# Reading a minibinder's interface with an archaeal ERCC4 domain-containing protein

The target, an ERCC4 domain-containing protein from Archaea: MKTTILIQEKTFEATRKSMKDNQNKTIIFSSDDDELNRKVLEKEIIQILLLNQTNRKDYSKQRNSGFNQVMAKIVKKNKINLGINLDEIISSKPKQKAEILARIKQNIKLCNKNNLPIVFVGKIQKEIYDLKALGLVLGISTKISSTMKYLNL

The starting design, a 93-residue minibinder: TMKEFIMELLEAVEKGGGMGDSFSRIFEIFSKNLDEADDDDEIEFLLAILVNMILNTSSNSKGGSSKKQRKRLRSYAREFNEFERLWEKKKKK

Structure prediction before any mutation:
């Protein structure tokens, strides 16, 4: 398996440079800037888009999870996996955890609708079968769950 | 209030860690609160309880949960999925 790298640059130019330096690796891109996320999806080659759900401001009637149907089509076309940050689920305080999980479930519904592969990403050691149980609770479809992986950083 | 109770239960599960000795009691409480839940926030807190139970079971076993524990977790996950399905129908009227 190729070496995996997490790229967390804050500008598009820094992101491009980092991706060029790591082009033979499995690239996980993560950013708290949704405009940067969209631009990277449209213009760069990545394998995993990791969307963090901590510290988001929700809309009045729906969760702000950083993902939508337009992005889902791009992800599907480019064969990108949607990444779920396991570490933020584990480390969050109870109130934050409920909000994080709600945003994750919203994105899982989009993945189910568009048949998008999902991976968990994290530093904490977990067995894949336990994460498949977690995915079941979060509503990951059986089809997507069958190919689900854990990228332990 | 019901939210306050659910938050206290979630915090207790997070601190206690283990599923084995409190599992059936927490599931009974979980099932009762699902029946009384009347908004999405309460369902979200109940989801967080189940997620913590799953994640804490993984932490208690070196190399992950046992086969028996995984069977129990899958059973709870199926029950929650069925509840959520019914909740979504109720919400859409």
């Amino acid at each position: 398996m190729k070496t995996t790298i997490l790229i967390q640059e804050k500008t598009f130019e820094a992101t491009r440079k980092s991706m060029k330096d790591n082009q033979n690796k499995t690239i996980i891109f993560s950013s708290d800037d949704d405009e940067l996320n969209r631009k990277v999806l449209e213009k760069e080659i990545i394998q995993i888009l990791l969307l963090n759900q901590t510290n988001r401001k929700d809309y009045s009637k729906q969760r702000n999870s950083g993902f939508n149907q337009v992005m889902a089509k791009i992800v599907k076309k480019n064969k990108i996996n949607l990444g779920i940050n396991l570490d933020e689920i584990i480390s969050s305080k109870p109130k934050q955890k409920a909000e994080i999980l709600a945003r994750i479930k919203q994105n899982i519904k989009l993945c189910n609708k568009n048949n998008l592969p999902i991976v968990f990403v994290g530093k904490i050691q977990k067995e894949i079968y336990d994460l498949k149980a977690l995915g079941l609770v979060l509503g990951i479809s059986t089809k997507i769950s069958s190919t689900m992986k854990y990228l332990n950083l | 209030t019901m939210k306050e109770f659910i938050m206290e239960l979630l915090e207790a599960v997070e601190k206690g860690g283990g599923m084995g000795d409190s599992f059936s009691r927490i599931f009974e409480i979980f099932s009762k609160n699902l029946d009384e839940a009347d908004d999405d926030d309460e369902i979200e807190f109940l989801l967080a309880i189940l997620v913590n139970m799953i994640l804490n079971t993984s932490s208690n076993s070196k190399g992950g949960s046992s086969k028996k524990q995984r069977k129990r977790l899958r059973s709870y996950a199926r029950e929650f999925n069925e509840f959520e399905r019914l909740w979504e129908k109720k919400k859409k009227k």

The site is a mostly helical surface where the target's hydrophobic L101, A133, L134, L136 and V137 lie among charged residues such as K97, K105 and D130. The binder meets it with helices 1, 3 and 4. No experiment stands behind these structures or binding outcomes; all are predictions. Each variant mutates the running best, initially the starting design.

## The hydrophobic surface

Which way does predicted affinity move with F to M at position 45, L to A at 47 and N to R at 52? Sharply downward. In helix 3, F45 rests on the target's A98, L47 lies against its L101, K105, V137 and L138, and N52 grazes its K97. The variant has no reliable pose, so the cause is unclear, though an arginine near that lysine could be repelled.

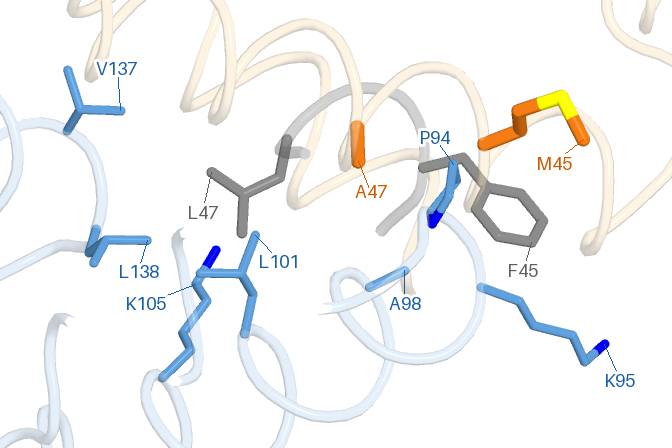
L to A at 47 and F to M at 45 near the target's A98, L101 and V137, with old side chains gray, new ones orange and target residues blue. The close-ups each come from a single predicted structure, whose polar contacts are dashed; the discussion ignores those that don't recur across predictions.

Is modelled binding tighter or looser after M to E at position 7, L to I at 10 and R to V at 78? Looser. M7 and L10 in helix 1 both touch the target's P94, while R78 in helix 4 has no lasting partner. A charged glutamate may suit the proline ring poorly, but the variant's placement is too uncertain to tell.

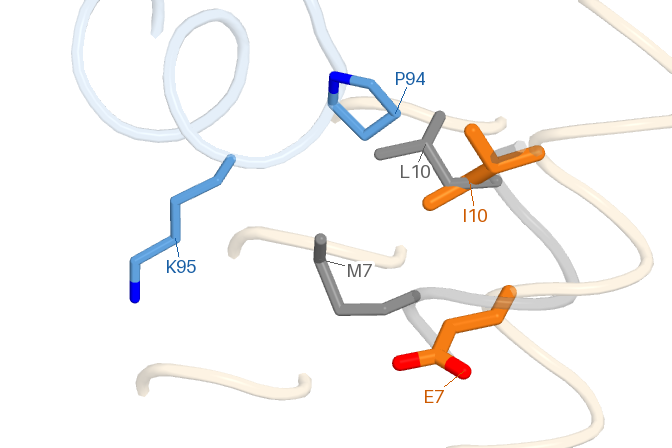
M to E at 7 and L to I at 10 beside the target's P94 and K95.

Would a variant with L to T at position 50, R to L at 70 and N to A at 81 bind better or worse than the running best? Much worse, by prediction, with no dependable docking. L50 in helix 3 covers the target's V137; in helix 4, R70 leans on its Y129 and N81 brushes its L136 and V137. Smaller, more polar threonine may cover the valine less well.

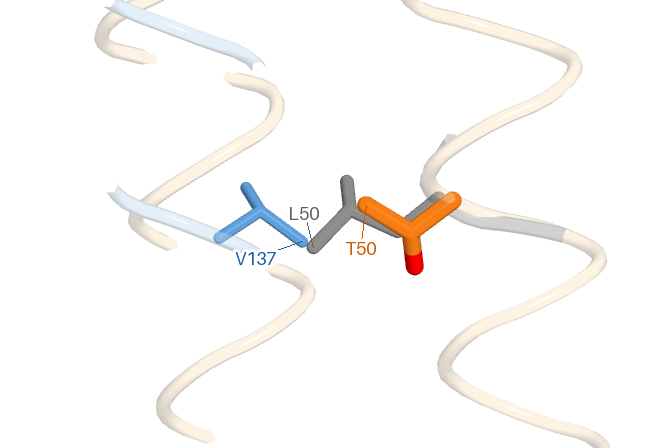
L to T at 50 next to the target's V137.

## The polar rim and its neighbours

True or false: N to G at position 33, T to V at 57 and E to D at 84 together weaken predicted binding? False: it strengthens, and this variant becomes the running best. Neither loop position 33 nor helix 3 position 57 holds a steady contact, before or after. In helix 4, the shorter D84 keeps the salt bridge to the target's K105. Elsewhere, the binder's R70 gains a salt bridge to target D130, S65 loses a hydrogen bond to that aspartate, and E11 meets target P94. No single mutation can be credited.

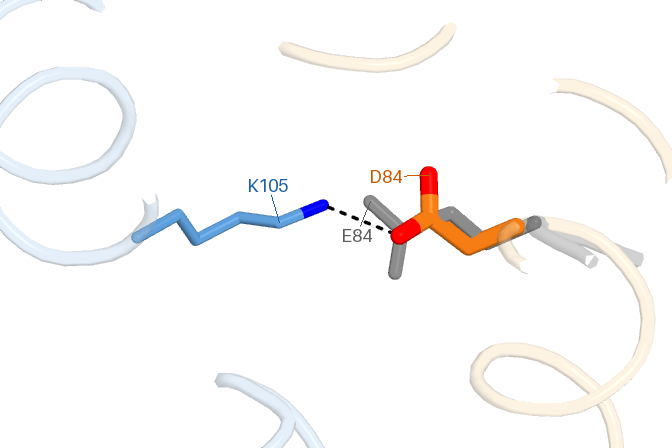
E to D at 84 facing the target's K105.

Where does a variant with E to R at position 14, R to N at 74 and E to Q at 88 belong: stronger, weaker or unchanged? Far weaker in the prediction, and without a trustworthy pose. In the running best, E14 and E88 form salt bridges with the target's K97 and K109, and R74 rests on its A133. Reversing one negative charge and neutralizing the other probably suits these lysines badly.

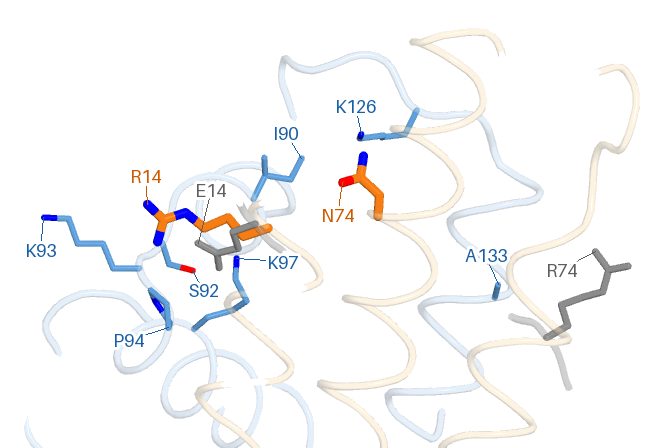
R to N at 74 and E to R at 14, overlaid on the earlier design's pose, with the target's P94, K97 and A133.

Do S to I at position 22, L to A at 47 and K to M at 91 leave the binder better or worse off? Predicted binding is far worse, with no settled pose. Only L47 has steady target contacts, on the patch around L101 and V137. Yet S22 in helix 2 and K91 in helix 4 could matter through the binder's own fold, so the loss cannot be pinned on the alanine.

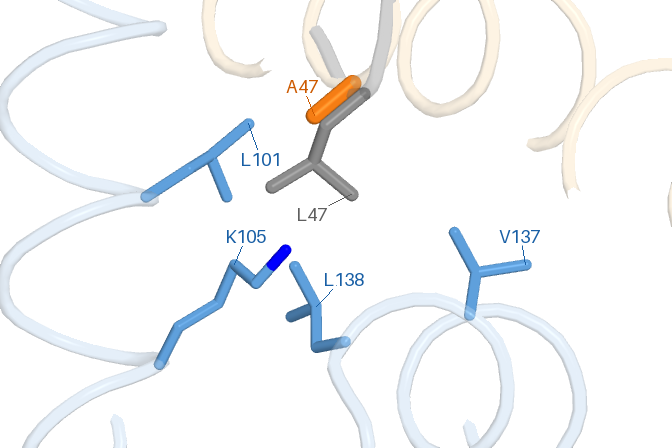
L to A at 47 among the target's L101, K105, V137 and L138.

In which direction does computed affinity go with S to Y at position 58, R to D at 74 and E to V at 88? Steeply down, and the docking becomes uncertain. S58 in helix 3 sits against the target's K126 and hydrogen-bonds to its D130, in a space that may be too tight for tyrosine. Valine cannot keep the bridge to target K109, and aspartate at 74 brings negative charge toward target D130.

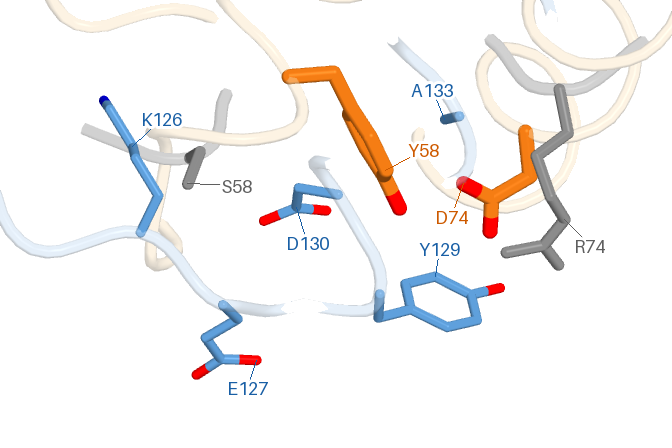
S to Y at 58 and R to D at 74, overlaid on the earlier design's pose, near the target's K126, D130 and A133.

## Where helices 3 and 4 meet the target

Should we expect tighter or looser binding from A to I at position 48, L to F at 50 and R to K at 74? Much looser, with no convincing pose. A48 lies against the target's K97 and L50 against its V137, so two larger side chains may hold helix 3 off the surface. Lysine keeps the charge at 74, though perhaps not the fit on target A133.

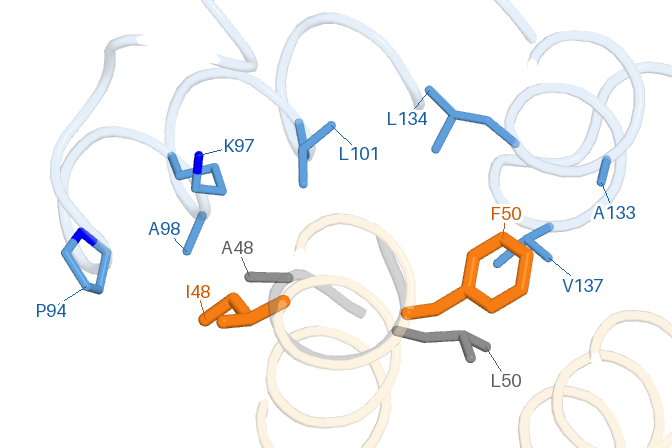
A to I at 48 and L to F at 50 with the target's K97, L101 and V137.

Is a variant with S to E at position 58, N to F at 81 and E to Y at 88 modelled to bind better or worse than the running best? Far worse, and it cannot be placed reliably. Glutamate at 58 would face the like-charged target D130. Phenylalanine cannot make the hydrogen bond from N81 to the backbone of target L136, and tyrosine lacks the charge for target K109.

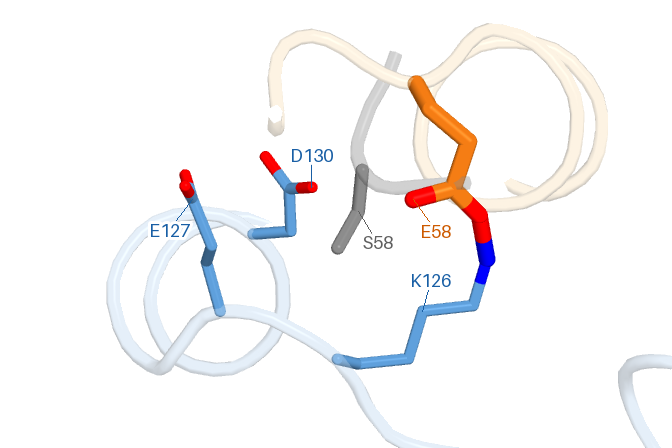
S to E at 58 beside the target's K126, E127 and D130.

True or false: L to Y at position 10, L to F at 55 and R to H at 78 make a weaker predicted binder? True, and by a wide margin. In the running best, L10 touches the target's P94, R78 touches its L136, and L55 in helix 3 has a backbone hydrogen bond with its K126. That bond needs no particular side chain, so crowding by the new rings is plausible, but there is no firm pose to check.

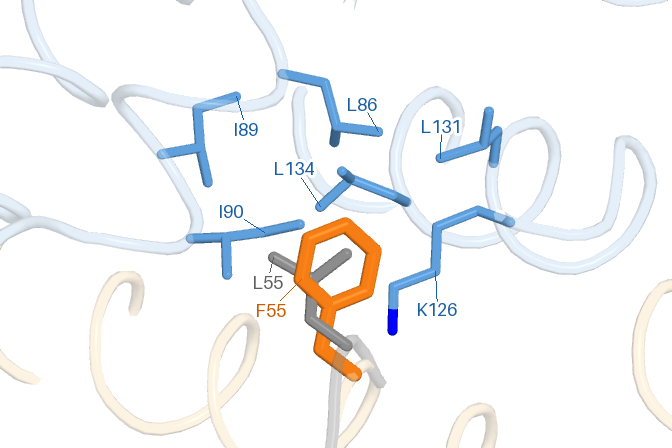
L to F at 55 near the target's I90, K126 and L134.

Stronger, weaker or no change: how would you sort L to K at position 10, R to N at 74 and D to E at 84? Much weaker, as computed, with the pose in doubt. E84 restores a residue that bridged to target K105 in the starting design. Suspicion therefore falls more on the charge placed by target P94, or on the shortened side chain over target A133.

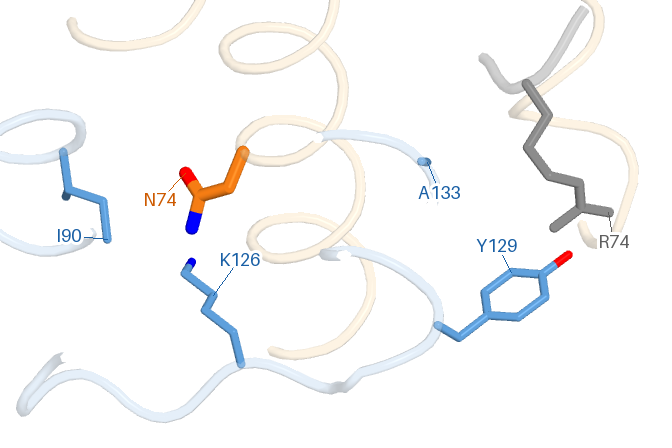
R to N at 74, overlaid on the earlier design's pose, near the target's Y129 and A133.

Do L to F at position 47, I to L at 54 and L to R at 55 leave modelled binding better or worse? Much worse, and no clear docking emerges. All three are in helix 3, with L47 on the target's L101 patch and I54 on its A133, L134 and V137. Phenylalanine may overfill the first spot, leucine reshapes the second, and arginine at 55 adds positive charge beside target K126.

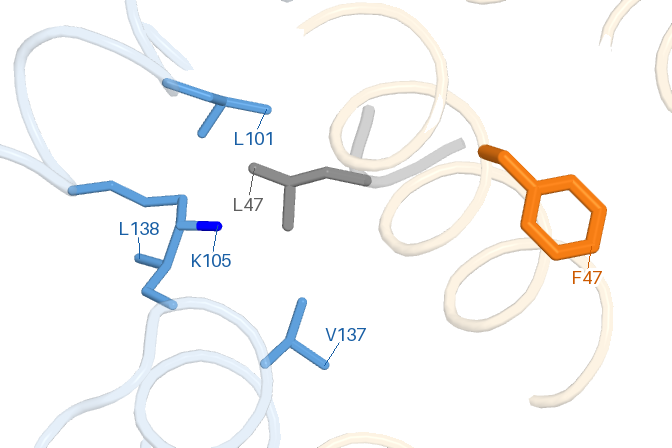
L to F at 47, overlaid on the earlier design's pose, against the target's L101, K105 and V137.

## The flanks of the site

Where does predicted affinity head with E to D at position 14, N to D at 81 and E to D at 88? Far downward. D14 only skims the target's S92, P94 and K97, losing the salt bridge, presumably for lack of reach. D81 grazes target G139 and, lacking an amide donor, gives up the bond to the target's L136 backbone. D88 still pairs with target K109. Elsewhere, the binder's L55 gains contact with target I90 while A48 leaves target K97.

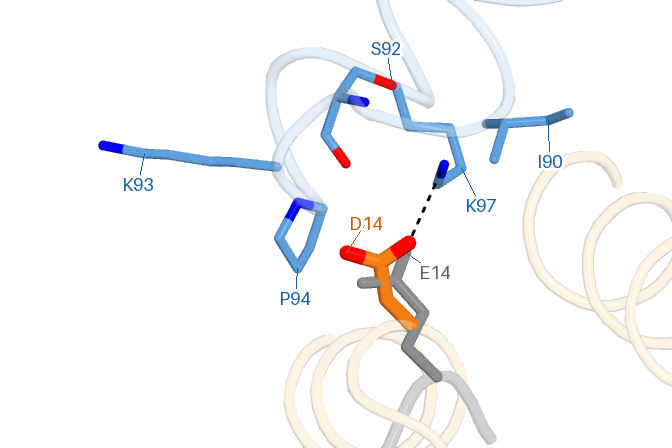
E to D at 14 beside the target's S92, P94 and K97.

Is computed binding tighter or looser after M to N at position 7, L to F at 50 and R to K at 70? Far looser, with no credible pose. In the running best, M7 touches target K95, L50 covers target V137, and R70 lies on target Y129 while bridging to D130. Lysine keeps the charge but lacks arginine's flat guanidinium group, and phenylalanine may again be too bulky.

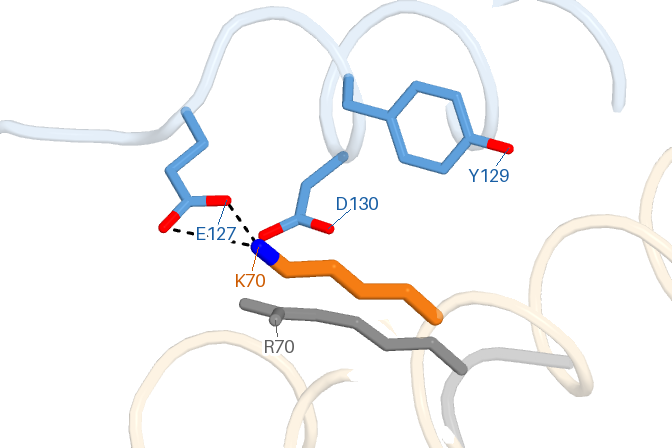
R to K at 70 near the target's E127, Y129 and D130.

Would D to E at position 39, L to A at 47 and N to S at 52 bind better or worse than the running best? Better, in the prediction, and this variant takes over as the running best. Loop position 39 has no steady contact either way, and S52 grazes target K97 as N52 did. A47 now only brushes target L101 and V137. The binder's V51, A77 and E88 gain packing on the target's V137, A133 and K109, respectively, while A48 leaves target K97 and I54 leaves target L134. Helix 3 may seat differently. The alanine also appeared in two much weaker variants, so its companions evidently matter.

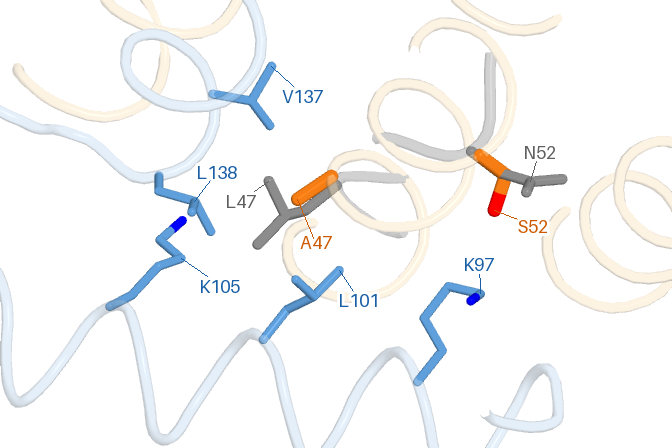
L to A at 47 and N to S at 52 with the target's K97, L101 and V137.

True or false: L to G at position 10, A to F at 37 and F to L at 45 weaken modelled binding? False: it grows stronger, and all three carry into the new running best. G10 gives up target P94, L45 only skims target P94 and A98, and loop position 37 still has no steady partner. The binder's M7 and E11 also lose their contacts around target P94, while A48 returns to target K97. The contacts do not readily explain the gain, though less bulk may let helix 3 settle.

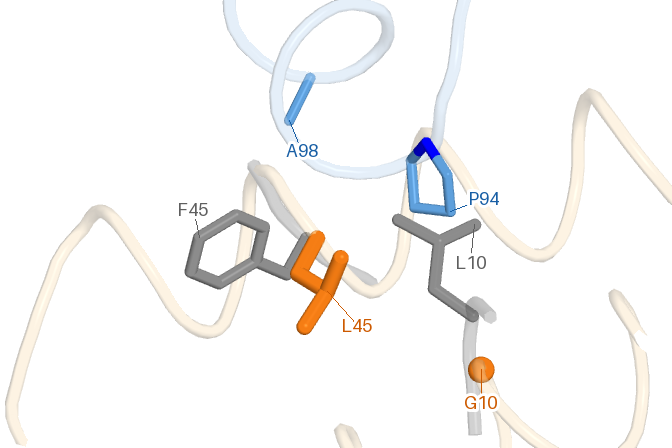
F to L at 45 and L to G at 10 near the target's P94 and A98.

Do R to Y at position 70, R to K at 78 and F to Y at 80 make a stronger binder, a weaker one or no difference? A far weaker one is predicted, despite new contacts along helix 4. Y70 packs against the target's Y129 and D130 and hydrogen-bonds to their backbone, but the salt bridge is gone. K78 rests more fully on target L136, and Y80 keeps target V137 while adding a hydrogen bond to target K105. The binder's R74 and A77 lose the target's Y129 and A133, respectively. These losses seem to outweigh the additions.

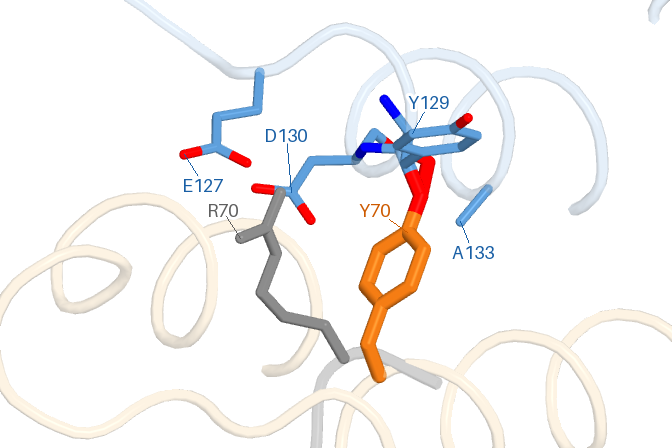
R to Y at 70 among the target's Y129, D130 and A133.

## What the target wants

The best design overall carries G10, G33, F37, E39, L45, A47, S52, V57 and D84. It is predicted to bind far better than the starting design, through a confidently modelled interface.

Its sequence: TMKEFIMELGEAVEKGGGMGDSFSRIFEIFSKGLDEFDEDDEIELLAAILVSMILNVSSNSKGGSSKKQRKRLRSYAREFNEFDRLWEKKKKK

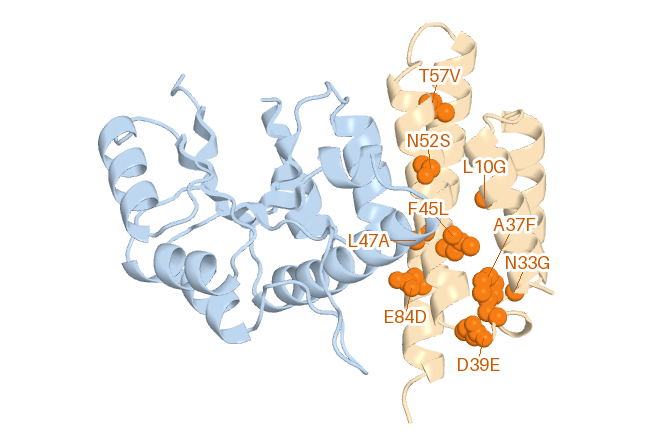
The final complex, with the target pale blue, the binder pale orange and side chains that differ from the start as orange spheres.

The predictions favor compact hydrophobic side chains on helix 3: A48 against the target's K97 and A98, V51 on its L101, L134 and V137, and I54 on its A133. Helix 4 extends this surface with A77 on the target's A133 and L136, and F80 on its V137. The binder's L55 meets target K126, and E14 rests on target P94.

Around that core, they favor matched polar groups. The binder's acidic E44, D84 and E88 pair with the target's R63, K105 and K109. Small S58 and positive R70 hold target D130, R74 lies across target Y129 and A133, and the amide of N81 bonds to the target's L136 backbone.

They disfavor variants that add bulk at 48, 50, 55 or 58, replace R70, R74 or N81, or remove the negative charge at 14 or 88. Large side chains at 10 and 47 appear dispensable. Because every variant changes three residues at once, these preferences remain inferences from combinations.